The target is a YkgJ family cysteine cluster protein from Alteromonas.

Target sequence: MQILEKKYDAANQVATSNFKKLSDSMPVELDRKEAKIATRLTKANMPVMKKLNRLYELMDDLSKHVQMFTPCAKGCNYCCTYPVTLSDIEIQKIENVTGVNRKAIIVKQEREKFTPCPFLKSGACSIYDARPFVCRRHVTMTETNEWCKPENAFEYSFPLLSFTEINKSYDLIRVESGNPSLVDIRDVF

Starting minibinder sequence: GREMKQMNMNAEIAELLELDLLGLILKAEKQFKTNPKLTIEERIKLLEEVIELAERLKKYLKSLQ

Modelled complex:
């Protein structure tokens, strides 16, 4: 019987290979868009919600390429039981898209590690197209989602994909919105 | 550009608290610099929010040692 640590080492080797394949095959246009997104959104004269939508559009375009190298897909729900934070602009987006209103009074609470997201319905995200930024960016490069399971996700470090200008753009959007605070989705809905 | 970060959920939570703190500091800075109606009481309240979050982050980081 193979022990979990040997599986973990092998999984990291596969993730390194997947990241190289993703990088070597990245369309030049997507690279250019990612490199410029933070600057373009800073200069743009448009409502901050439109900036968020533009950021999400690029993230969706990147995801079409990225999904060939990751087990992350609609229907995977392990991270829906972990803390999910979002900003006021994202709360507005969920309200606008779904018609579900935030609580009248938001009280920060200490919660158990594995308290499910209020939008986790029948094992799937019921607001997938309106997902917060953190839910969109959380992408592992391992072959399987084994390391996202509750028994592994806090104990093992595993390789997560990150796009620097996407992250910068999100931070800039939060500040521009006037309310950059991050709150737990379970406290808000 | 792209990179790969080796993280578990504890590290991800710490990163989000760090980003939350940064956002709150930037909000306070903007208010101090650009809001002429900001009262002393409002300044203190903004600082208390920053301090509370900084202490929460410190406590969380210690719990990971």
């Amino acid at each position: 019987m193979q022990i979990l640590e040997k599986k973990y080492d092998a999984a990291n080797q596969v993730a390194t290979s997947n990241f190289k394949k993703l990088s070597d095959s990245m369309p030049v246009e997507l690279d250019r868009k990612e490199a410029k997104i933070a600057t373009r959104l800073t200069k743009a004269n448009m409502p901050v919600m439109k900036k968020l939508n533009r950021l999400y559009e690029l993230m969706d375009d990147l995801s079409k390429h990225v999904q060939m190298f990751t087990p992350c897909a609609k229907g995977c729900n392990y991270c829906c039981t972990y803390p999910v934070t979002l900003s006021d602009i994202e709360i507005q987006k969920i309200e606008n898209v779904t018609g579900v209103n935030r609580k009248a009074i938001i009280v920060k609470q200490e919660r158990e590690k594995f308290t499910p997201c209020p939008f986790l319905k029948s094992g799937a995200c019921s607001i997938y197209d309106a997902r917060p930024f953190v839910c969109r960016r959380h992408v592992t490069m391992t072959e399987t989602n084994e390391w996202c399971k509750p028994e592994n996700a806090f104990e093992y470090s595993f390789p997560l994909l990150s796009f620097t200008e996407i992250n910068k753009s999100y931070d800039l959007i939060r500040v521009e919105s006037g309310n950059p605070s991050l709150v737990d989705i379970r406290d808000v809905f | 550009g792209r990179e790969m970060k080796q993280m578990n959920m504890n590290a991800e939570i710490a990163e989000l608290l760090e980003l939350d703190l940064l956002g709150l500091i930037l909000k306070a800075e903007k208010q101090f610099k650009t809001n002429p109606k900001l009262t002393i009481e409002e300044r203190i309240k903004l600082l208390e929010e920053v301090i509370e979050l900084a202490e929460r982050l410190k406590k969380y980081l210690k719990s990971l040692q």

All structures and binding outcomes here are computed predictions, and none has been measured.

## Positions 8 and 19

The binder's loop residue N8 rests against target F154 and hydrogen-bonds to its backbone, while L19, in the binder's first helix, bonds through its own backbone to target R174. Would you keep, cut or shrug at N to V at position 8 together with L to F at position 19?

Cut it: predicted binding is far worse, and the mutant has no reliable placement on the target. Losing the asparagine's hydrogen bond or accommodating a bulky ring could be responsible, but the two cannot be separated here.

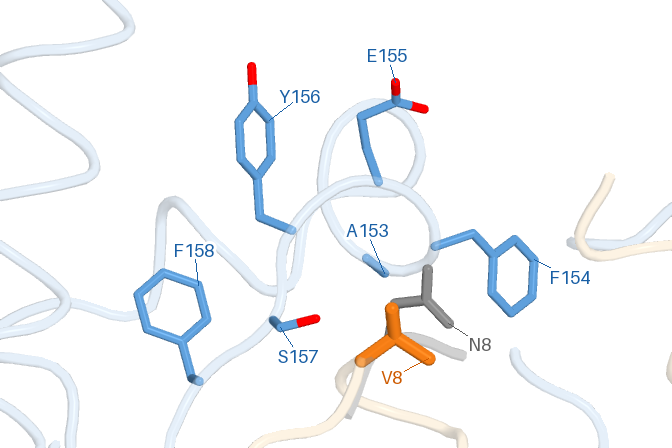
N to V at position 8, with the old side chain gray, the new one orange and target residues A153 to F158 blue. In every panel, a dashed line is a polar contact in that particular model; only those that persist from model to model count as bonds in the text.

## Position 13

I13, in the binder's first helix, touches target P83 and F154. What is I to L at position 13 likely to do to binding?

Likely nothing, by the prediction, so the start remains the running best. Leucine retains P83 but lets go of F154, while binder D20 picks up target S181. A similar hydrophobic side chain seems to serve about equally well.

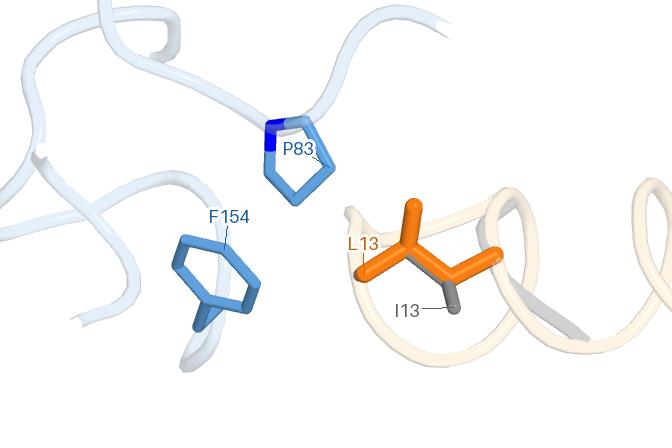
I to L at position 13, beside target P83 and F154.

## Position 23

The binder's G23, also in the first helix, only grazes target R174 and P180. Is G to M at position 23 an improvement over the running best?

No, it is a large predicted step backward, with no dependable bound arrangement. The helix probably passes too close to the target here to make room for a long side chain.

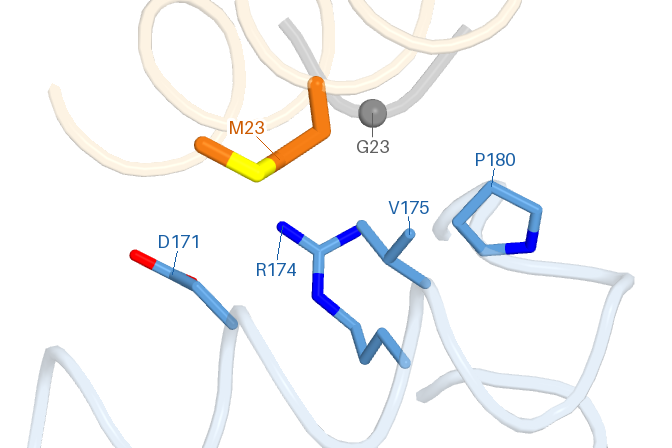
G to M at position 23, among target D171, R174, V175 and P180.

## Position 22

Next door, binder L22 has no consistent contact with the target. What is your call on L to K at position 22: keep, cut or indifferent?

Keep; predicted binding improves, and this mutant becomes the running best. The lysine lies against target D171 and forms a salt bridge with it, so charge pairing is the likely benefit. Binder L16 also gains target P83 and binder L19 gains target Y170 and L182, although binder K5 loses target S162.

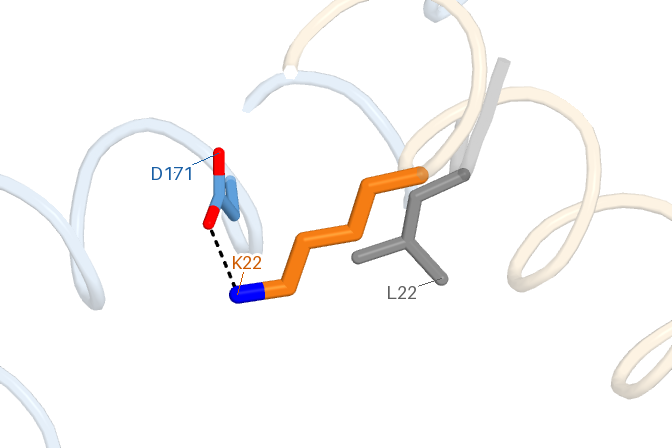
L to K at position 22, with target D171.

## Position 53

L53, in the binder's second helix, has no lasting partner on the target. How is L to K at position 53 likely to affect binding?

It is predicted to enhance it, and K53 joins K22 in the running best. The new lysine sits near target K108, a like charge that would ordinarily repel it, but binder E52 gains a salt bridge to K108. The benefit may be indirect; the contacts do not fully explain it.

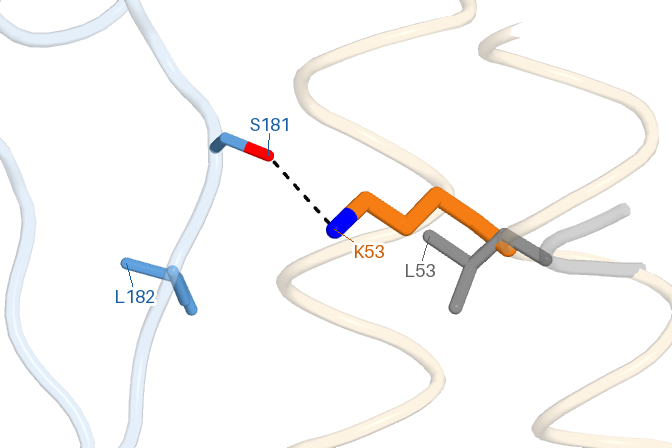
L to K at position 53, near target S181 and L182.

## Position 1

At the binder's tip, G1 uses its backbone to hydrogen-bond with target E34 and T164. Does G to M at position 1 improve on the running best?

No, it is predicted to be on par, and glycine stays. The same bonds persist, presumably because they need no side chain. Elsewhere, binder N8 gains a contact with target S157.

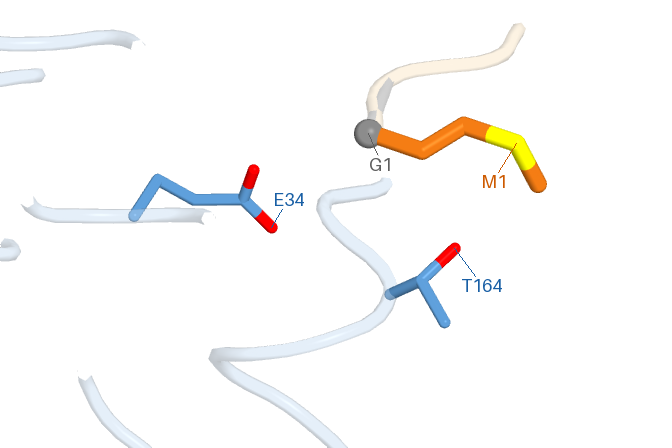
G to M at position 1, with target E34 and T164.

## Position 10

N10, early in the binder's first helix, leans on target F154. Is N to P at position 10 one to keep, one to cut, or a matter of indifference?

Indifference: computed binding is flat, and it is not adopted. Proline, often tolerated in a helix's first turn, still meets F154. Binder N8 and I13 lose F154, while binder M9 gains target F114 and binder E12 gains target Y82, changes that may cancel.

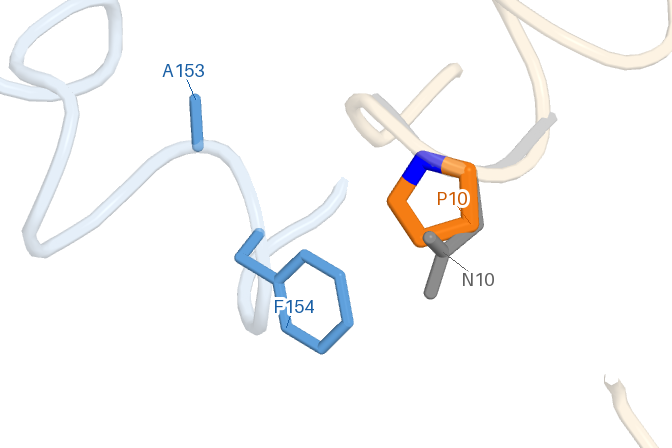
N to P at position 10, beside target A153 and F154.

## Position 15

The binder's E15 forms a salt bridge from the first helix to target R137. What would you expect E to D at position 15 to do?

Likely nothing to predicted binding, so E15 stays. The shorter acid still reaches R137, which probably explains the tolerance. Binder L26 gains target D171, and binder E52 loses its bridge to target K108.

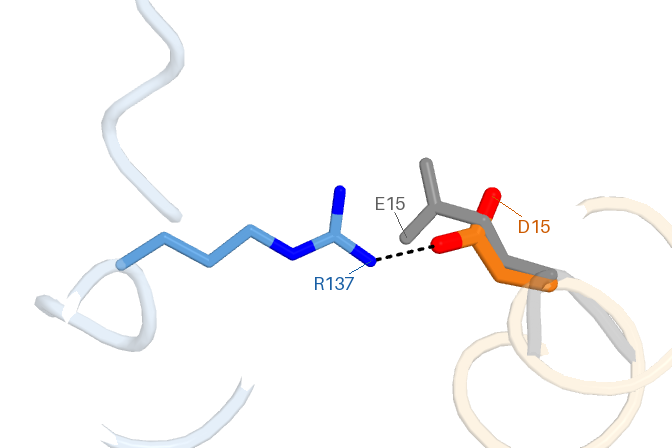
E to D at position 15, with target R137.

## Position 2

R2, on the binder's strand, lies against target F19, S23, M26 and F163, with a hydrogen bond to S23 and a salt bridge to target D31. Is R to L at position 2 a step up?

No, the prediction is level, and arginine remains. Leucine gives up the polar bonds and M26 but nestles among target F19, L22, S23, L161 and F163. Hydrophobic contact plausibly makes up for what is lost.

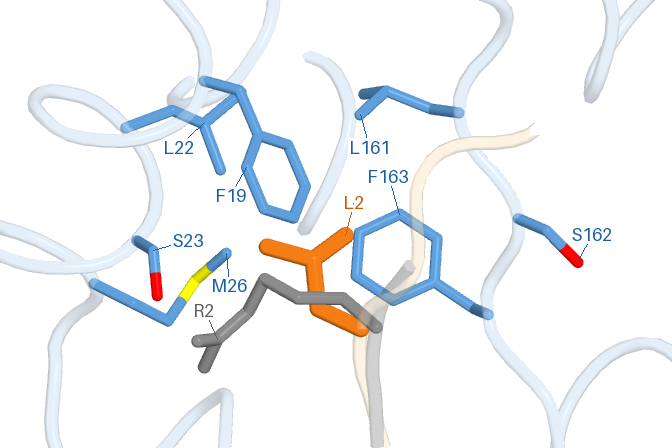
R to L at position 2, among target F19, L22, S23, M26, L161 and F163.

## Positions 12 and 22

In the first helix, binder E12 hydrogen-bonds to target H138 and touches both it and target L160, while binder K22 pairs with target D171. Keep, cut or indifferent for E to I at position 12 plus K to Q at position 22?

Indifferent; modelled binding is flat, and the running best stands. Isoleucine retains only L160, and glutamine hardly reaches D171. A gain at one position could be masking a loss at the other, but neither substitution is tested alone.

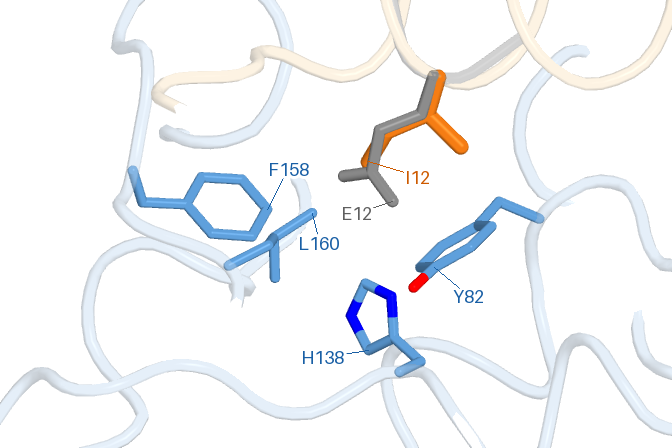
E to I at position 12, with target Y82, H138, F158 and L160.

## Positions 1 and 27

Binder G1 has its backbone bonds to target E34 and T164, and K27, in the binder's first helix, touches target P180. What are G to N at position 1 and K to M at position 27 likely to do together?

Little, according to the prediction, and neither is retained. Asparagine still bonds to both partners, and methionine spreads across target V175, G178 and P180. Losses elsewhere may offset that wider contact: binder L24 leaves target S181, and binder E52 loses its bridge to target K108, though binder K53 also escapes that like charge.

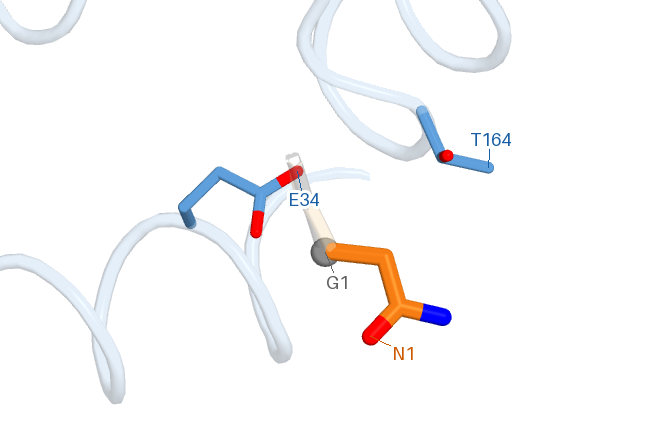
G to N at position 1, with target E34 and T164.

## Positions 12 and 27

Binder E12 still meets target H138 and L160, and binder K27 meets target P180. Does E to I at position 12 with K to Y at position 27 beat the running best?

Yes, it is a predicted improvement, and both substitutions carry forward. Isoleucine keeps L160 and drops H138, while tyrosine covers target V175, G178 and P180. Binder L24, L26 and E52 lose contact with target S181, V175 and K108, respectively. A ring may suit the surface around the proline, and isoleucine may suit L160, but the credit belongs to the pair.

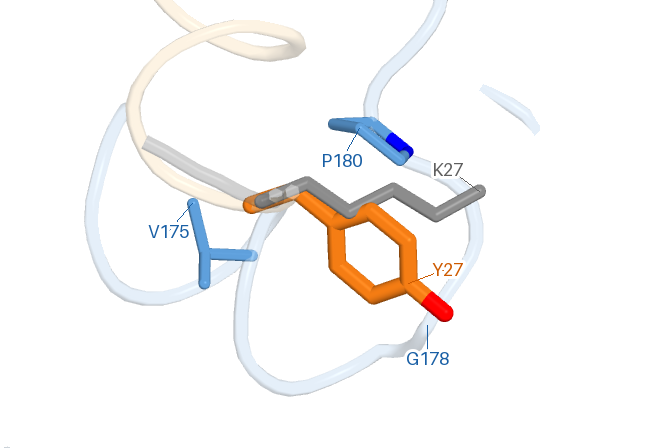
K to Y at position 27, with target V175, G178 and P180.

## Position 4

M4, on the binder's strand, sits among target A15, F19, M141 and P159. Would you keep M to D at position 4, cut it, or not mind?

You need not mind: predicted binding is flat, and methionine stays. Aspartate retains only F19 and P159. Binder R2 loses target F19, while binder E3 and N8 gain contacts with target T164 and S157. A charge in such oily surroundings usually costs something, and the contacts leave this tolerance unexplained.

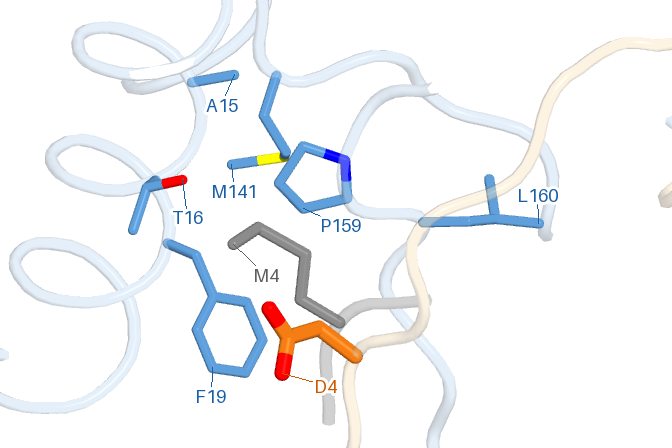
M to D at position 4, among target A15, F19, M141 and P159.

## Position 3

The binder's E3 pairs backbone to backbone with S162 on a target strand. What is the likely effect of E to L at position 3?

None to speak of in the prediction, so it is left behind. Leucine preserves the pairing and adds some contact with S162, suggesting that the backbone does the main work here.

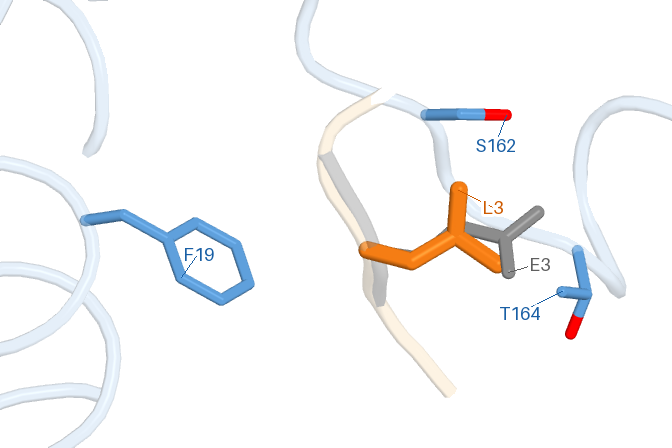
E to L at position 3, near target F19, S162 and T164.

## Position 1 again

Binder G1 continues to hydrogen-bond with target E34 and T164. Is G to A at position 1 better than the running best?

No, computed binding is on par, and glycine remains. The bonds are unchanged. With methionine and alanine both neutral, side-chain size appears to matter little here.

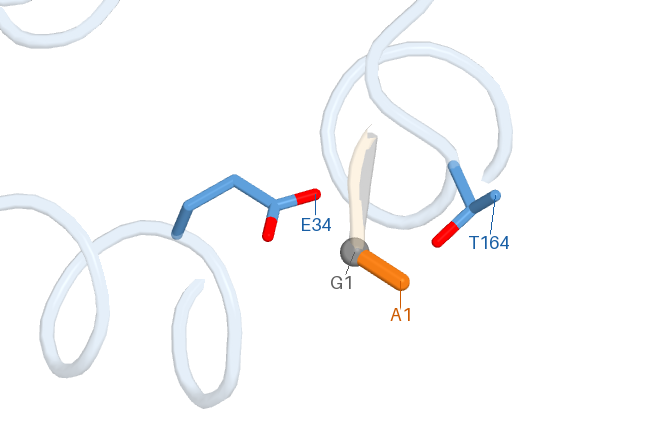
G to A at position 1, with target E34 and T164.

## Position 8

In the loop between the binder's strand and first helix, N8 touches target F154 and hydrogen-bonds to its backbone. Your call on N to W at position 8: keep, cut or indifferent?

Cut; predicted binding worsens. Tryptophan loses both interactions with F154 and rests on target S157, to which binder Q6 gains a hydrogen bond. The small amide probably secures this loop in a way the large ring cannot. That fits the earlier valine mutant too, though it also changed position 19.

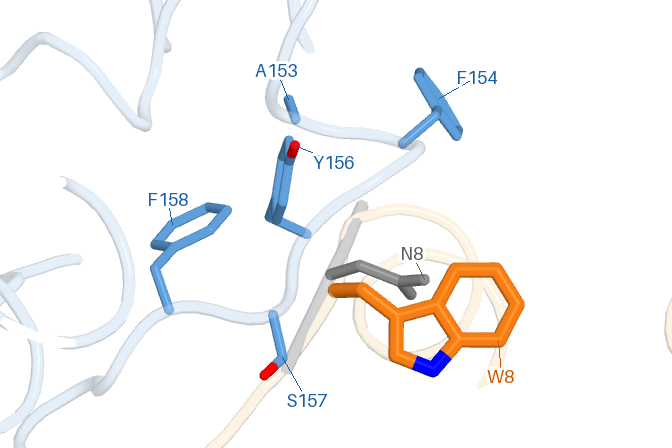
N to W at position 8, near target F154, Y156, S157 and F158.

## Position 19

Binder L19 now contacts target Y170 and L182, alongside its backbone bond to target R174. What is L to M at position 19 likely to do?

Likely nothing, as modelled, so leucine stays. Methionine preserves these contacts and adds target R137, while binder L16 gains target T85. A flexible nonpolar chain seems to fill the space comparably.

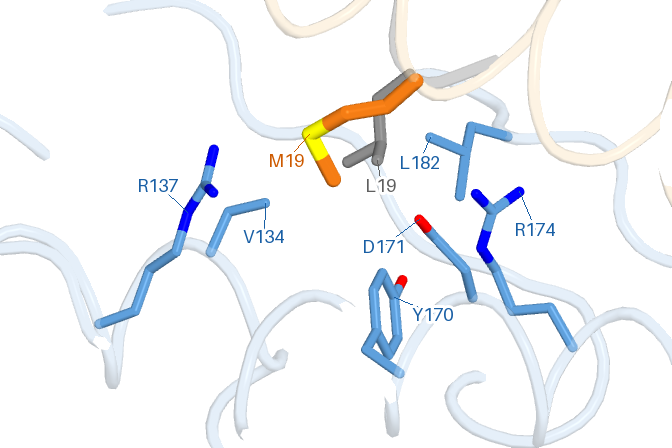
L to M at position 19, among target R137, Y170, R174 and L182.

## Position 24

L24, in the binder's first helix, just brushes target P180. Is L to H at position 24 an improvement over the running best?

No, it is predicted to be on par and is not adopted. Histidine contacts target P180 and S181, hydrogen-bonding to the latter, and binder L16 and K30 gain target T85 and V175. However, binder K53 loses its bond to S181, and binder L19 loses target Y170 and L182. The exchanges may balance out.

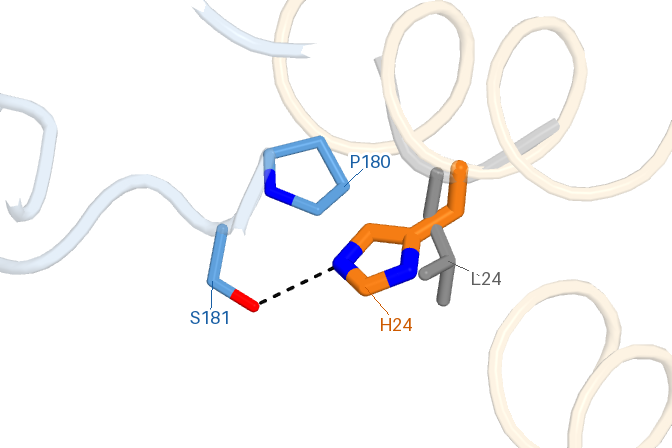
L to H at position 24, with target P180 and S181.

## What the target wants

The best design overall combines E to I at position 12, L to K at position 22, K to Y at position 27 and L to K at position 53. It is predicted to bind far better than the start, with a confidently modelled interface.

Final sequence: GREMKQMNMNAIIAELLELDLKGLILYAEKQFKTNPKLTIEERIKLLEEVIEKAERLKKYLKSLQ

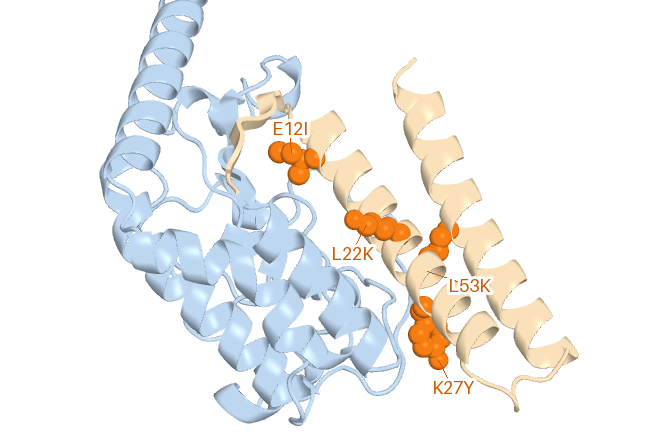
The final complex, with the target pale blue, the binder pale orange and side chains that differ from the start as orange spheres.

The predictions favor a binder strand whose backbone at positions 3, 5 and 7 pairs with target S162, L160 and F158. Side chains at positions 1 to 4 tolerate the substitutions tried. Around target F154, the favored design offers a small hydrogen-bonding amide at position 8 and nonpolar side chains at 9 and 13.

Along the first helix, the predictions favor an acid at 15 for target R137, aliphatic side chains at 16 and 19, and lysine at 22 for target D171, while binder D20 bonds to the backbone of target L182. Isoleucine at 12, against target L160, and tyrosine at 27, over target V175, G178 and P180, are favored as a pair. On the second helix, lysine is preferred to leucine at 53, where it ends up hydrogen-bonded to target S181.

The predictions argue against a long side chain in place of glycine at 23, tryptophan at 8, and valine at 8 combined with phenylalanine at 19. Extra contacts alone often leave predicted binding unchanged, so weigh each against what the rest of the interface gives up.